Mutating a minibinder against a cyanobacterial DUF4160 protein

The target is a DUF4160 domain-containing protein from Cyanophyceae.

Target sequence: MVTVFKQDGLSFRVFPNDHLPSHVHVFKAGGEARIEIAGKDGKAHAITNNGLNRKDLAKAVALVQENQALLLQKWSEYHGEIH

Starting binder sequence: MSRIERMVRRLEEAKDSDEFHAAINAHRDDLDAMIEALEELVKGADGQQKLDYEDILETLRARARRRRA

This is the structural model for those sequences.
Amino acid sequence: MVTVFKQDGLSFRVFPNDHLPSHVHVFKAGGEARIEIAGKDGKAHAITNNGLNRKDLAKAVALVQENQALLLQKWSEYHGEIH
Amino acid sequence: MSRIERMVRRLEEAKDSDEFHAAINAHRDDLDAMIEALEELVKGADGQQKLDYEDILETLRARARRRRA
């Protein structure tokens, strides 16, 4: 796994064996959300949420949206260069 | 490599989040030992590895607190 960055108690991780669509795993206090980095509309969207409260999930989506280029770069280091 | 070091390496090298969570659950009886080992690993690490170790350490500490609640 690779931790891309941490902010506000949230940790943003990319894994090498993940599948499309491109997504980041957001961890806080044992909870995890999966957030699509850039959907069809070019915006971040929550895919799953397991244990993040509403405020933290909204913050996570906003932070993914603000950091799309960095997150997609890290995703492509595992996934994009193969294809 | 010690048993505890192998457990920490399994978390670091997890291929997906399911593997990561399975490793935590499989080693739940060694949680405190892994935390102690990661505390030392963070001191000797830099760059990306330090960020990963700190992140794993925070995750294990949160799990340890939930175990007691």

All structures and binding effects described here are predicted by computation rather than measured in a laboratory.

1. With F20M, in helix 2, the binder is less likely to bind, by the model. F20 lies against target M1, F15 and F27, whereas the mutant cannot be placed reliably. In this sequence, a rigid ring may suit that hydrophobic patch better than a flexible chain does. The starting design remains the parent sequence.

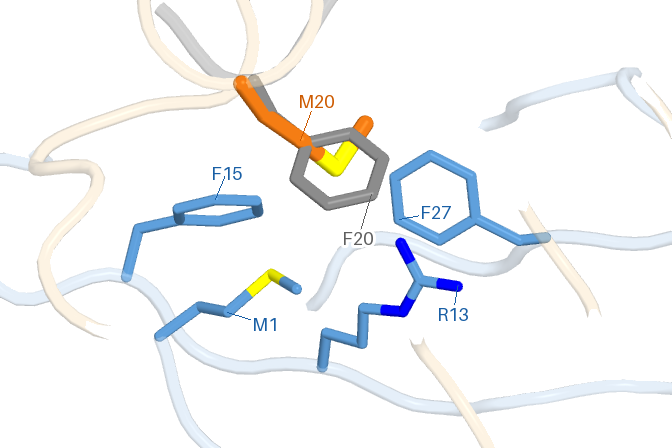
F20M is shown beside target M1, R13, F15 and F27, with the old side chain gray, the new one orange and target residues blue. Only one of the repeated predictions is pictured each time, with dashes for its possible hydrogen bonds; the description keeps to bonds found in a majority of the models.

2. Combining E13S in helix 1, D16S in the following loop and F20R sharply decreases predicted affinity. Binder E13 and D16 only graze the target, so a charge facing the hydrophobic patch is the likeliest cause, although the mutations are not separated. No dependable binding mode emerges, and the parent sequence stays.

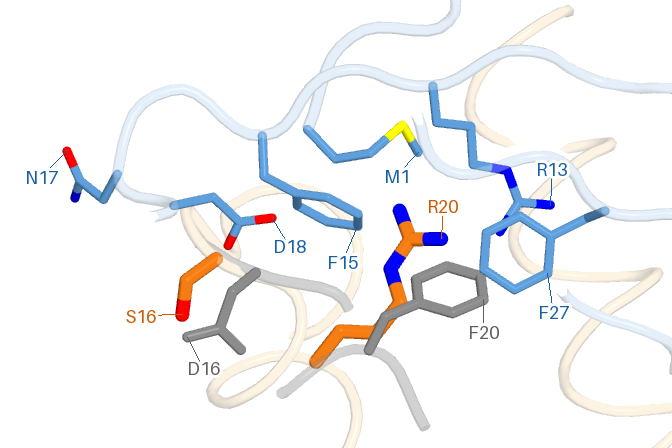
F20R and D16S are shown with target M1, F15, N17 and F27.

3. K15S and D16S in the loop, with S17A in helix 2, leave predicted affinity about the same. Binder position 15 keeps its backbone hydrogen bond to target N17. Alanine at 17 gives up hydrogen bonds to target E32 and R34 but still rests on target F15 and H25, suggesting that those bonds are dispensable here. The mutations are not adopted.

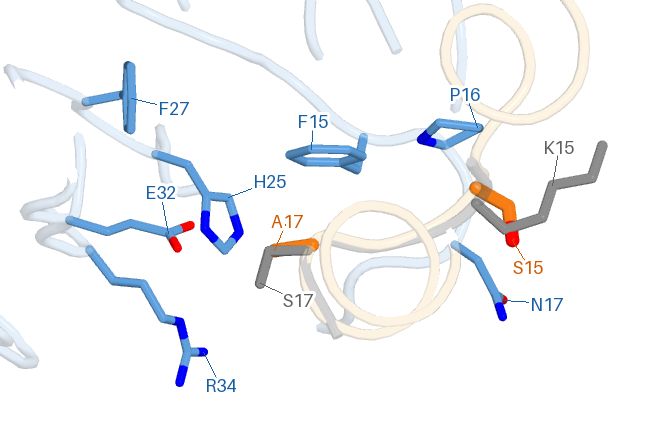
S17A and K15S are shown with target F15, N17, H25, E32 and R34.

4. With M7I and E12A in helix 1 and T59D in helix 4, the modelled interface improves. Binder position 7 has no lasting target contact, and position 12 bonds to target M1 through its backbone either way. Aspartate at 59 turns a hydrogen bond with target R13 into a salt bridge, a plausible but unisolated source of the gain. This mutant becomes the parent sequence.

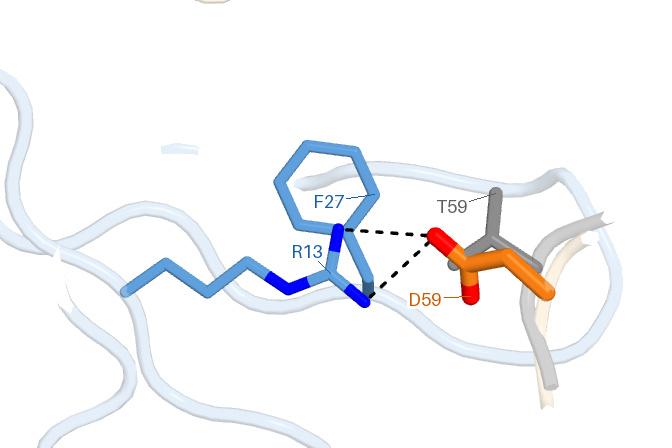
T59D is shown with target R13 and F27.

5. The mutant carrying K15Y, S17T and F20D is far less likely to bind, by the model, and is discarded. In the parent sequence, K15 lies against target P16 and N17, and S17 against target F15. The mutant finds no convincing placement. Burying a carboxylate in the patch that F20 covered is probably costly, though the other mutations may contribute.

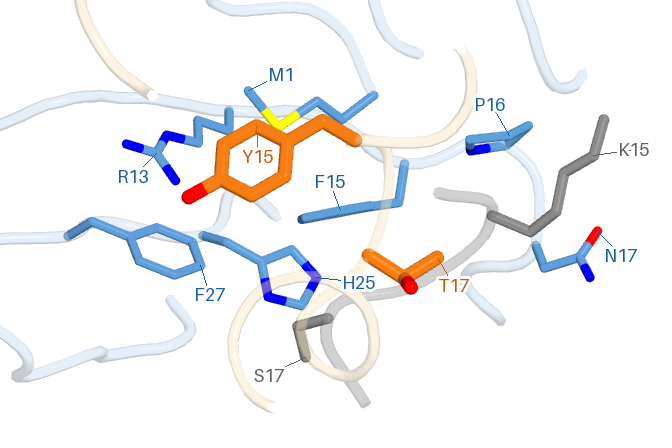
K15Y and S17T are overlaid on the parent's pose, near target F15, P16, N17 and H25.

6. Q48V and R66H, both in helix 4, make the modelled interface deteriorate greatly. Binder Q48 and R66 hydrogen-bond to the backbones of target T3 and A29, respectively, while their replacements hardly reach the target. Valine has no polar side-chain group, and histidine is shorter than arginine. Either lost bond could matter, as could the lost contact between binder H21 and target F27. Neither mutation is kept.

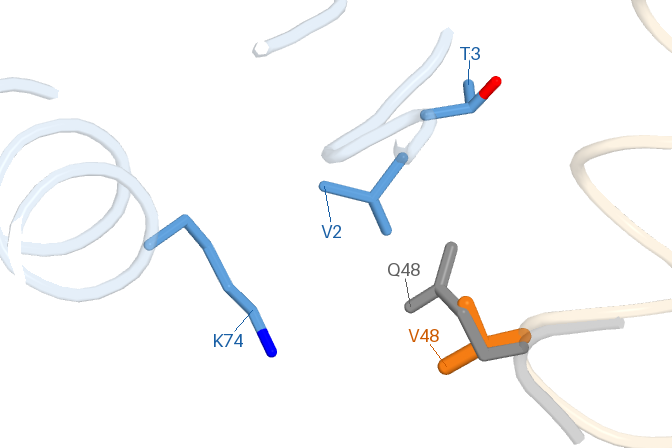
Q48V is shown with target V2, T3 and K74.

7. D55S, in helix 4, increases predicted affinity. Serine preserves the hydrogen bonds to target T3 and S11, while a backbone hydrogen bond replaces the salt bridge to target R13. Binder E54 also gains a salt bridge with target K6. With binder D59 already paired to that arginine, a small neutral residue may fit better than another negative charge. D55S joins the parent sequence.

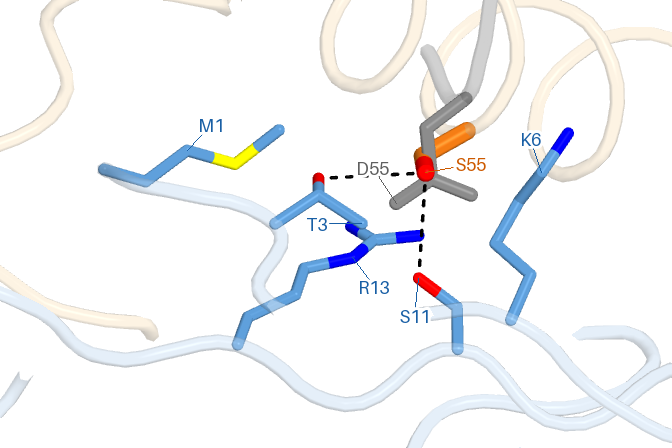
D55S is shown with target T3, K6, S11 and R13.

8. Pairing E13N with H21Y, in helix 2, decreases predicted affinity. Binder position 13 stays at the fringe of the interface. Tyrosine at 21 trades histidine's hydrogen bond to target E32 for packing against target F27, which loses its contact with binder F20. The exchange appears unfavorable, and the parent sequence is retained.

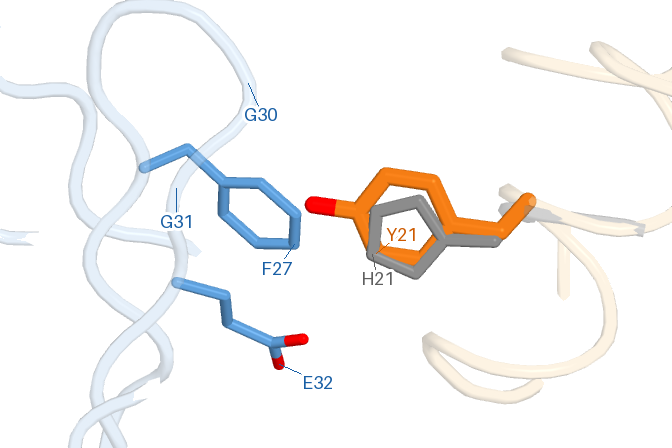
H21Y is shown with target F27, G30, G31 and E32.

9. When H21Y comes with S17A instead, the modelled interface deteriorates. Both binder positions lose their hydrogen bonds to target E32, although the tyrosine again meets target F27. Since S17A is tolerated in mutant 3 and both H21Y mutants fall behind, tyrosine is the likelier cause. Both mutations are set aside.

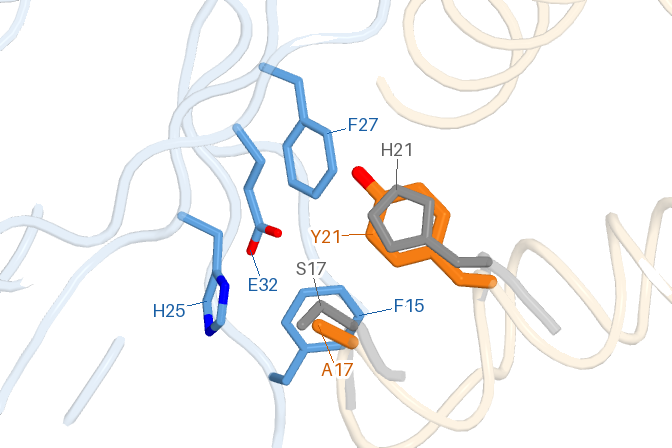
S17A and H21Y are shown with target F15, H25, F27 and E32.

10. D16I in the loop, with L51T and E58D in helix 4, greatly decreases predicted affinity. In the parent sequence, L51 rests on target T3 and E58 forms a salt bridge with target K6. Shortening both side chains might loosen helix 4's hold, but the mutant's position is too uncertain to assign a cause. The parent sequence stands.

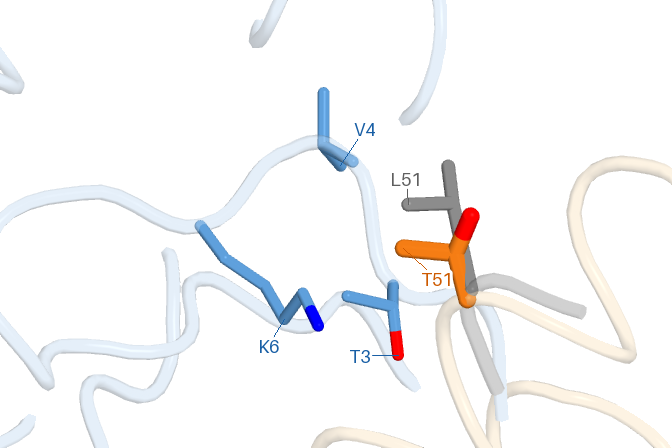
L51T is overlaid on the parent's pose, near target T3, V4 and K6.

11. F20M, made in the current parent sequence, leaves the binder about as likely to bind, by the model, and is not adopted. Methionine touches target M1 and F15, where phenylalanine touches target M1 and F27. One hydrophobic contact seems to replace another. The contrast with mutant 1 shows that a mutation's effect can depend on the surrounding sequence.

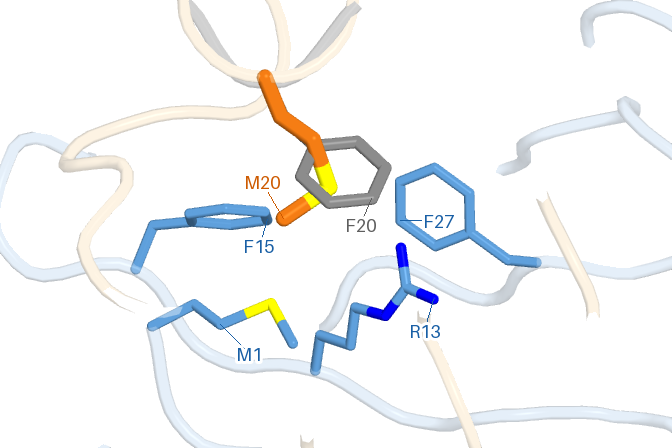
F20M is shown with target M1, R13, F15 and F27.

12. With D16S, F20M and E58D together, the modelled interface improves. Binder M20 sits as in mutant 11, S16 remains peripheral, and the shorter D58 keeps the salt bridge to target K6, while binder E54 loses its own. Because F20M alone is neutral, the gain presumably needs D16S, E58D or both, but the contacts do not explain it. All three enter the parent sequence.

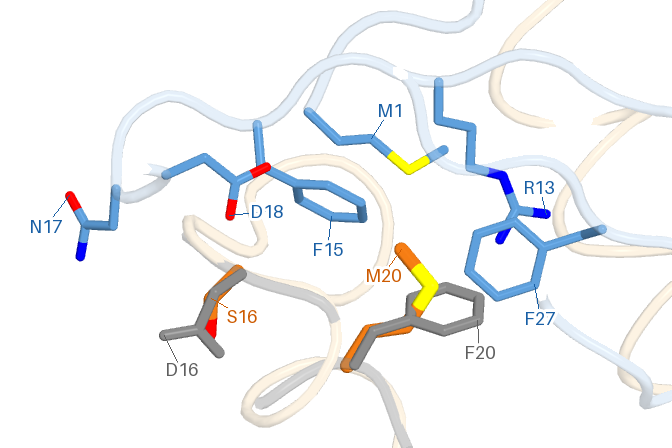
F20M and D16S are shown with target M1, F15, N17 and F27.

13. A12G, L51F and D58E make the binder much less likely to bind, by the model. Glycine, which tends to destabilize helices, loses the backbone hydrogen bond to target M1. Phenylalanine adds a contact with target F5, and the salt bridge to target K6 survives. A looser helix 1, extra bulk at 51 or the longer acid could each be responsible. None is carried forward.

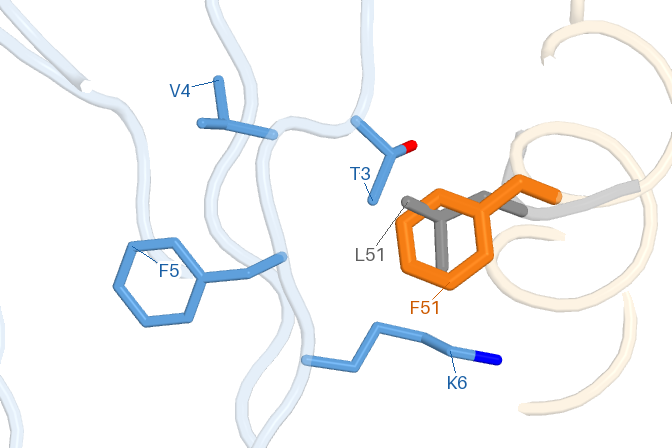
L51F is shown with target T3, V4, F5 and K6.

14. S17M, S55N and D59Y sharply decrease predicted affinity, and no trustworthy complex results. Binder S17 and S55 lie against target F15 and T3, respectively, where larger side chains may not fit. Tyrosine also lacks the charge that pairs binder D59 with target R13. These effects cannot be separated, and the parent sequence is unchanged.

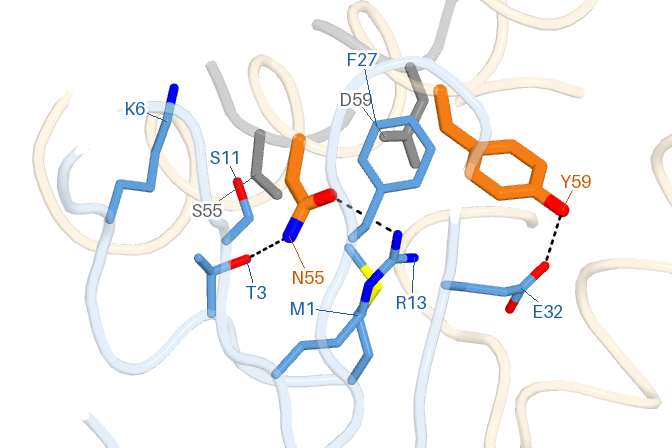
S55N and D59Y are shown with target T3, K6, S11, R13 and F27.

15. With the reversion S55D, the modelled interface deteriorates. Aspartate forms salt bridges with target K6 and R13, yet binder M20 and D52 both lose contact with target M1. Binder D58 and D59 already pair with those basic residues, so another acid may add more repulsion and desolvation cost than attraction. This agrees with mutant 7, and serine stays.

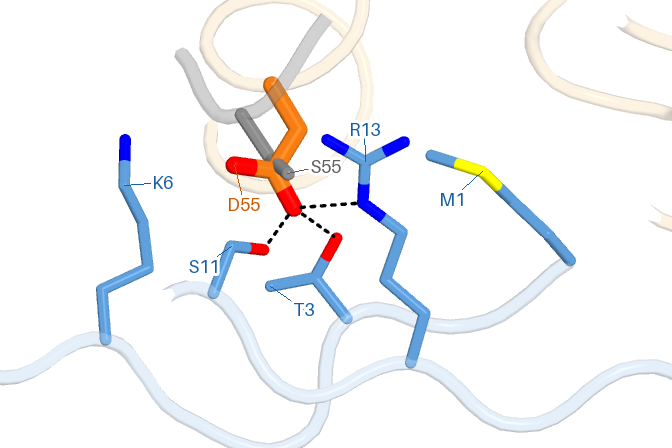
S55D is shown with target M1, T3, K6, S11 and R13.

16. L11I in helix 1 and L38A in helix 3 increase predicted affinity. Neither position makes a stable target contact before or after. Elsewhere, binder M20 shifts from target M1 and F15 to F27, and binder S55 gains a hydrogen bond to target T3 and packing against target R13. Repacking within the binder may adjust its binding face, though direct contacts offer no explanation. Both mutations are kept.

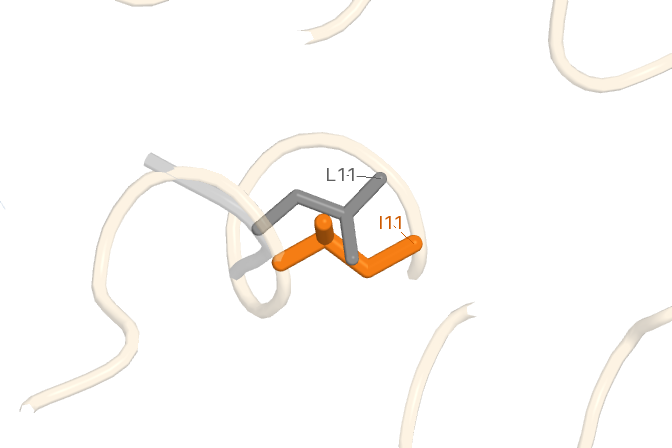
L11I is shown, with no target residue close enough to be drawn.

Mutant 16 is the best design overall, with a predicted affinity far above that of the start. It carries M7I, L11I, E12A, D16S, F20M, L38A, D55S, E58D and T59D.

Final binder sequence: MSRIERIVRRIAEAKSSDEMHAAINAHRDDLDAMIEAAEELVKGADGQQKLDYESILDDLRARARRRRA

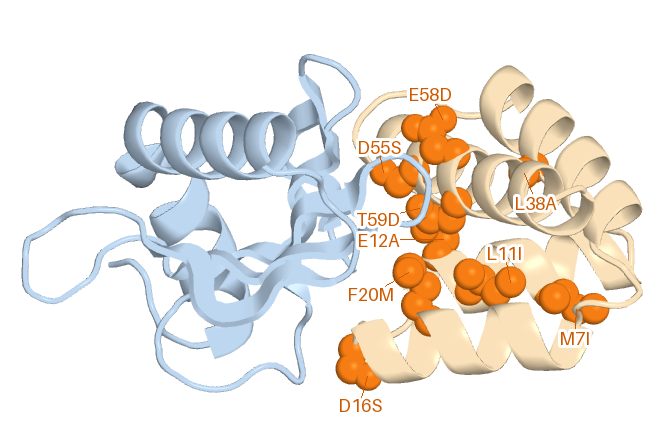
The final complex is shown with the target pale blue, the binder pale orange and side chains that differ from the start as orange spheres.

The predictions favor a binder whose helix 4 meets the target's strands with well-placed polar groups. Binder Q48 and D52 hydrogen-bond to target T3, and acids at 58 and 59 pair with target K6 and R13. Alongside those acids, position 55 does better as serine than as aspartate, bonding to target T3 and S11. Nonpolar binder residues L51, I56 and A62 rest on target T3, M1 and A29.

In helix 2, the predictions favor a small residue at 17 against target F15, phenylalanine or (in a suitable background) methionine at 20 on the hydrophobic patch, and histidine at 21 for target E32. Binder positions 12, 14 and 15 supply backbone hydrogen bonds to target M1 and N17. On the less certain evidence of combined mutations, the changes to avoid are a charge at 20, tyrosine at 21, glycine at 12, replacement of L51, bulkier residues at 17, 55 and 59, and removal of the long polar side chains at 48 and 66.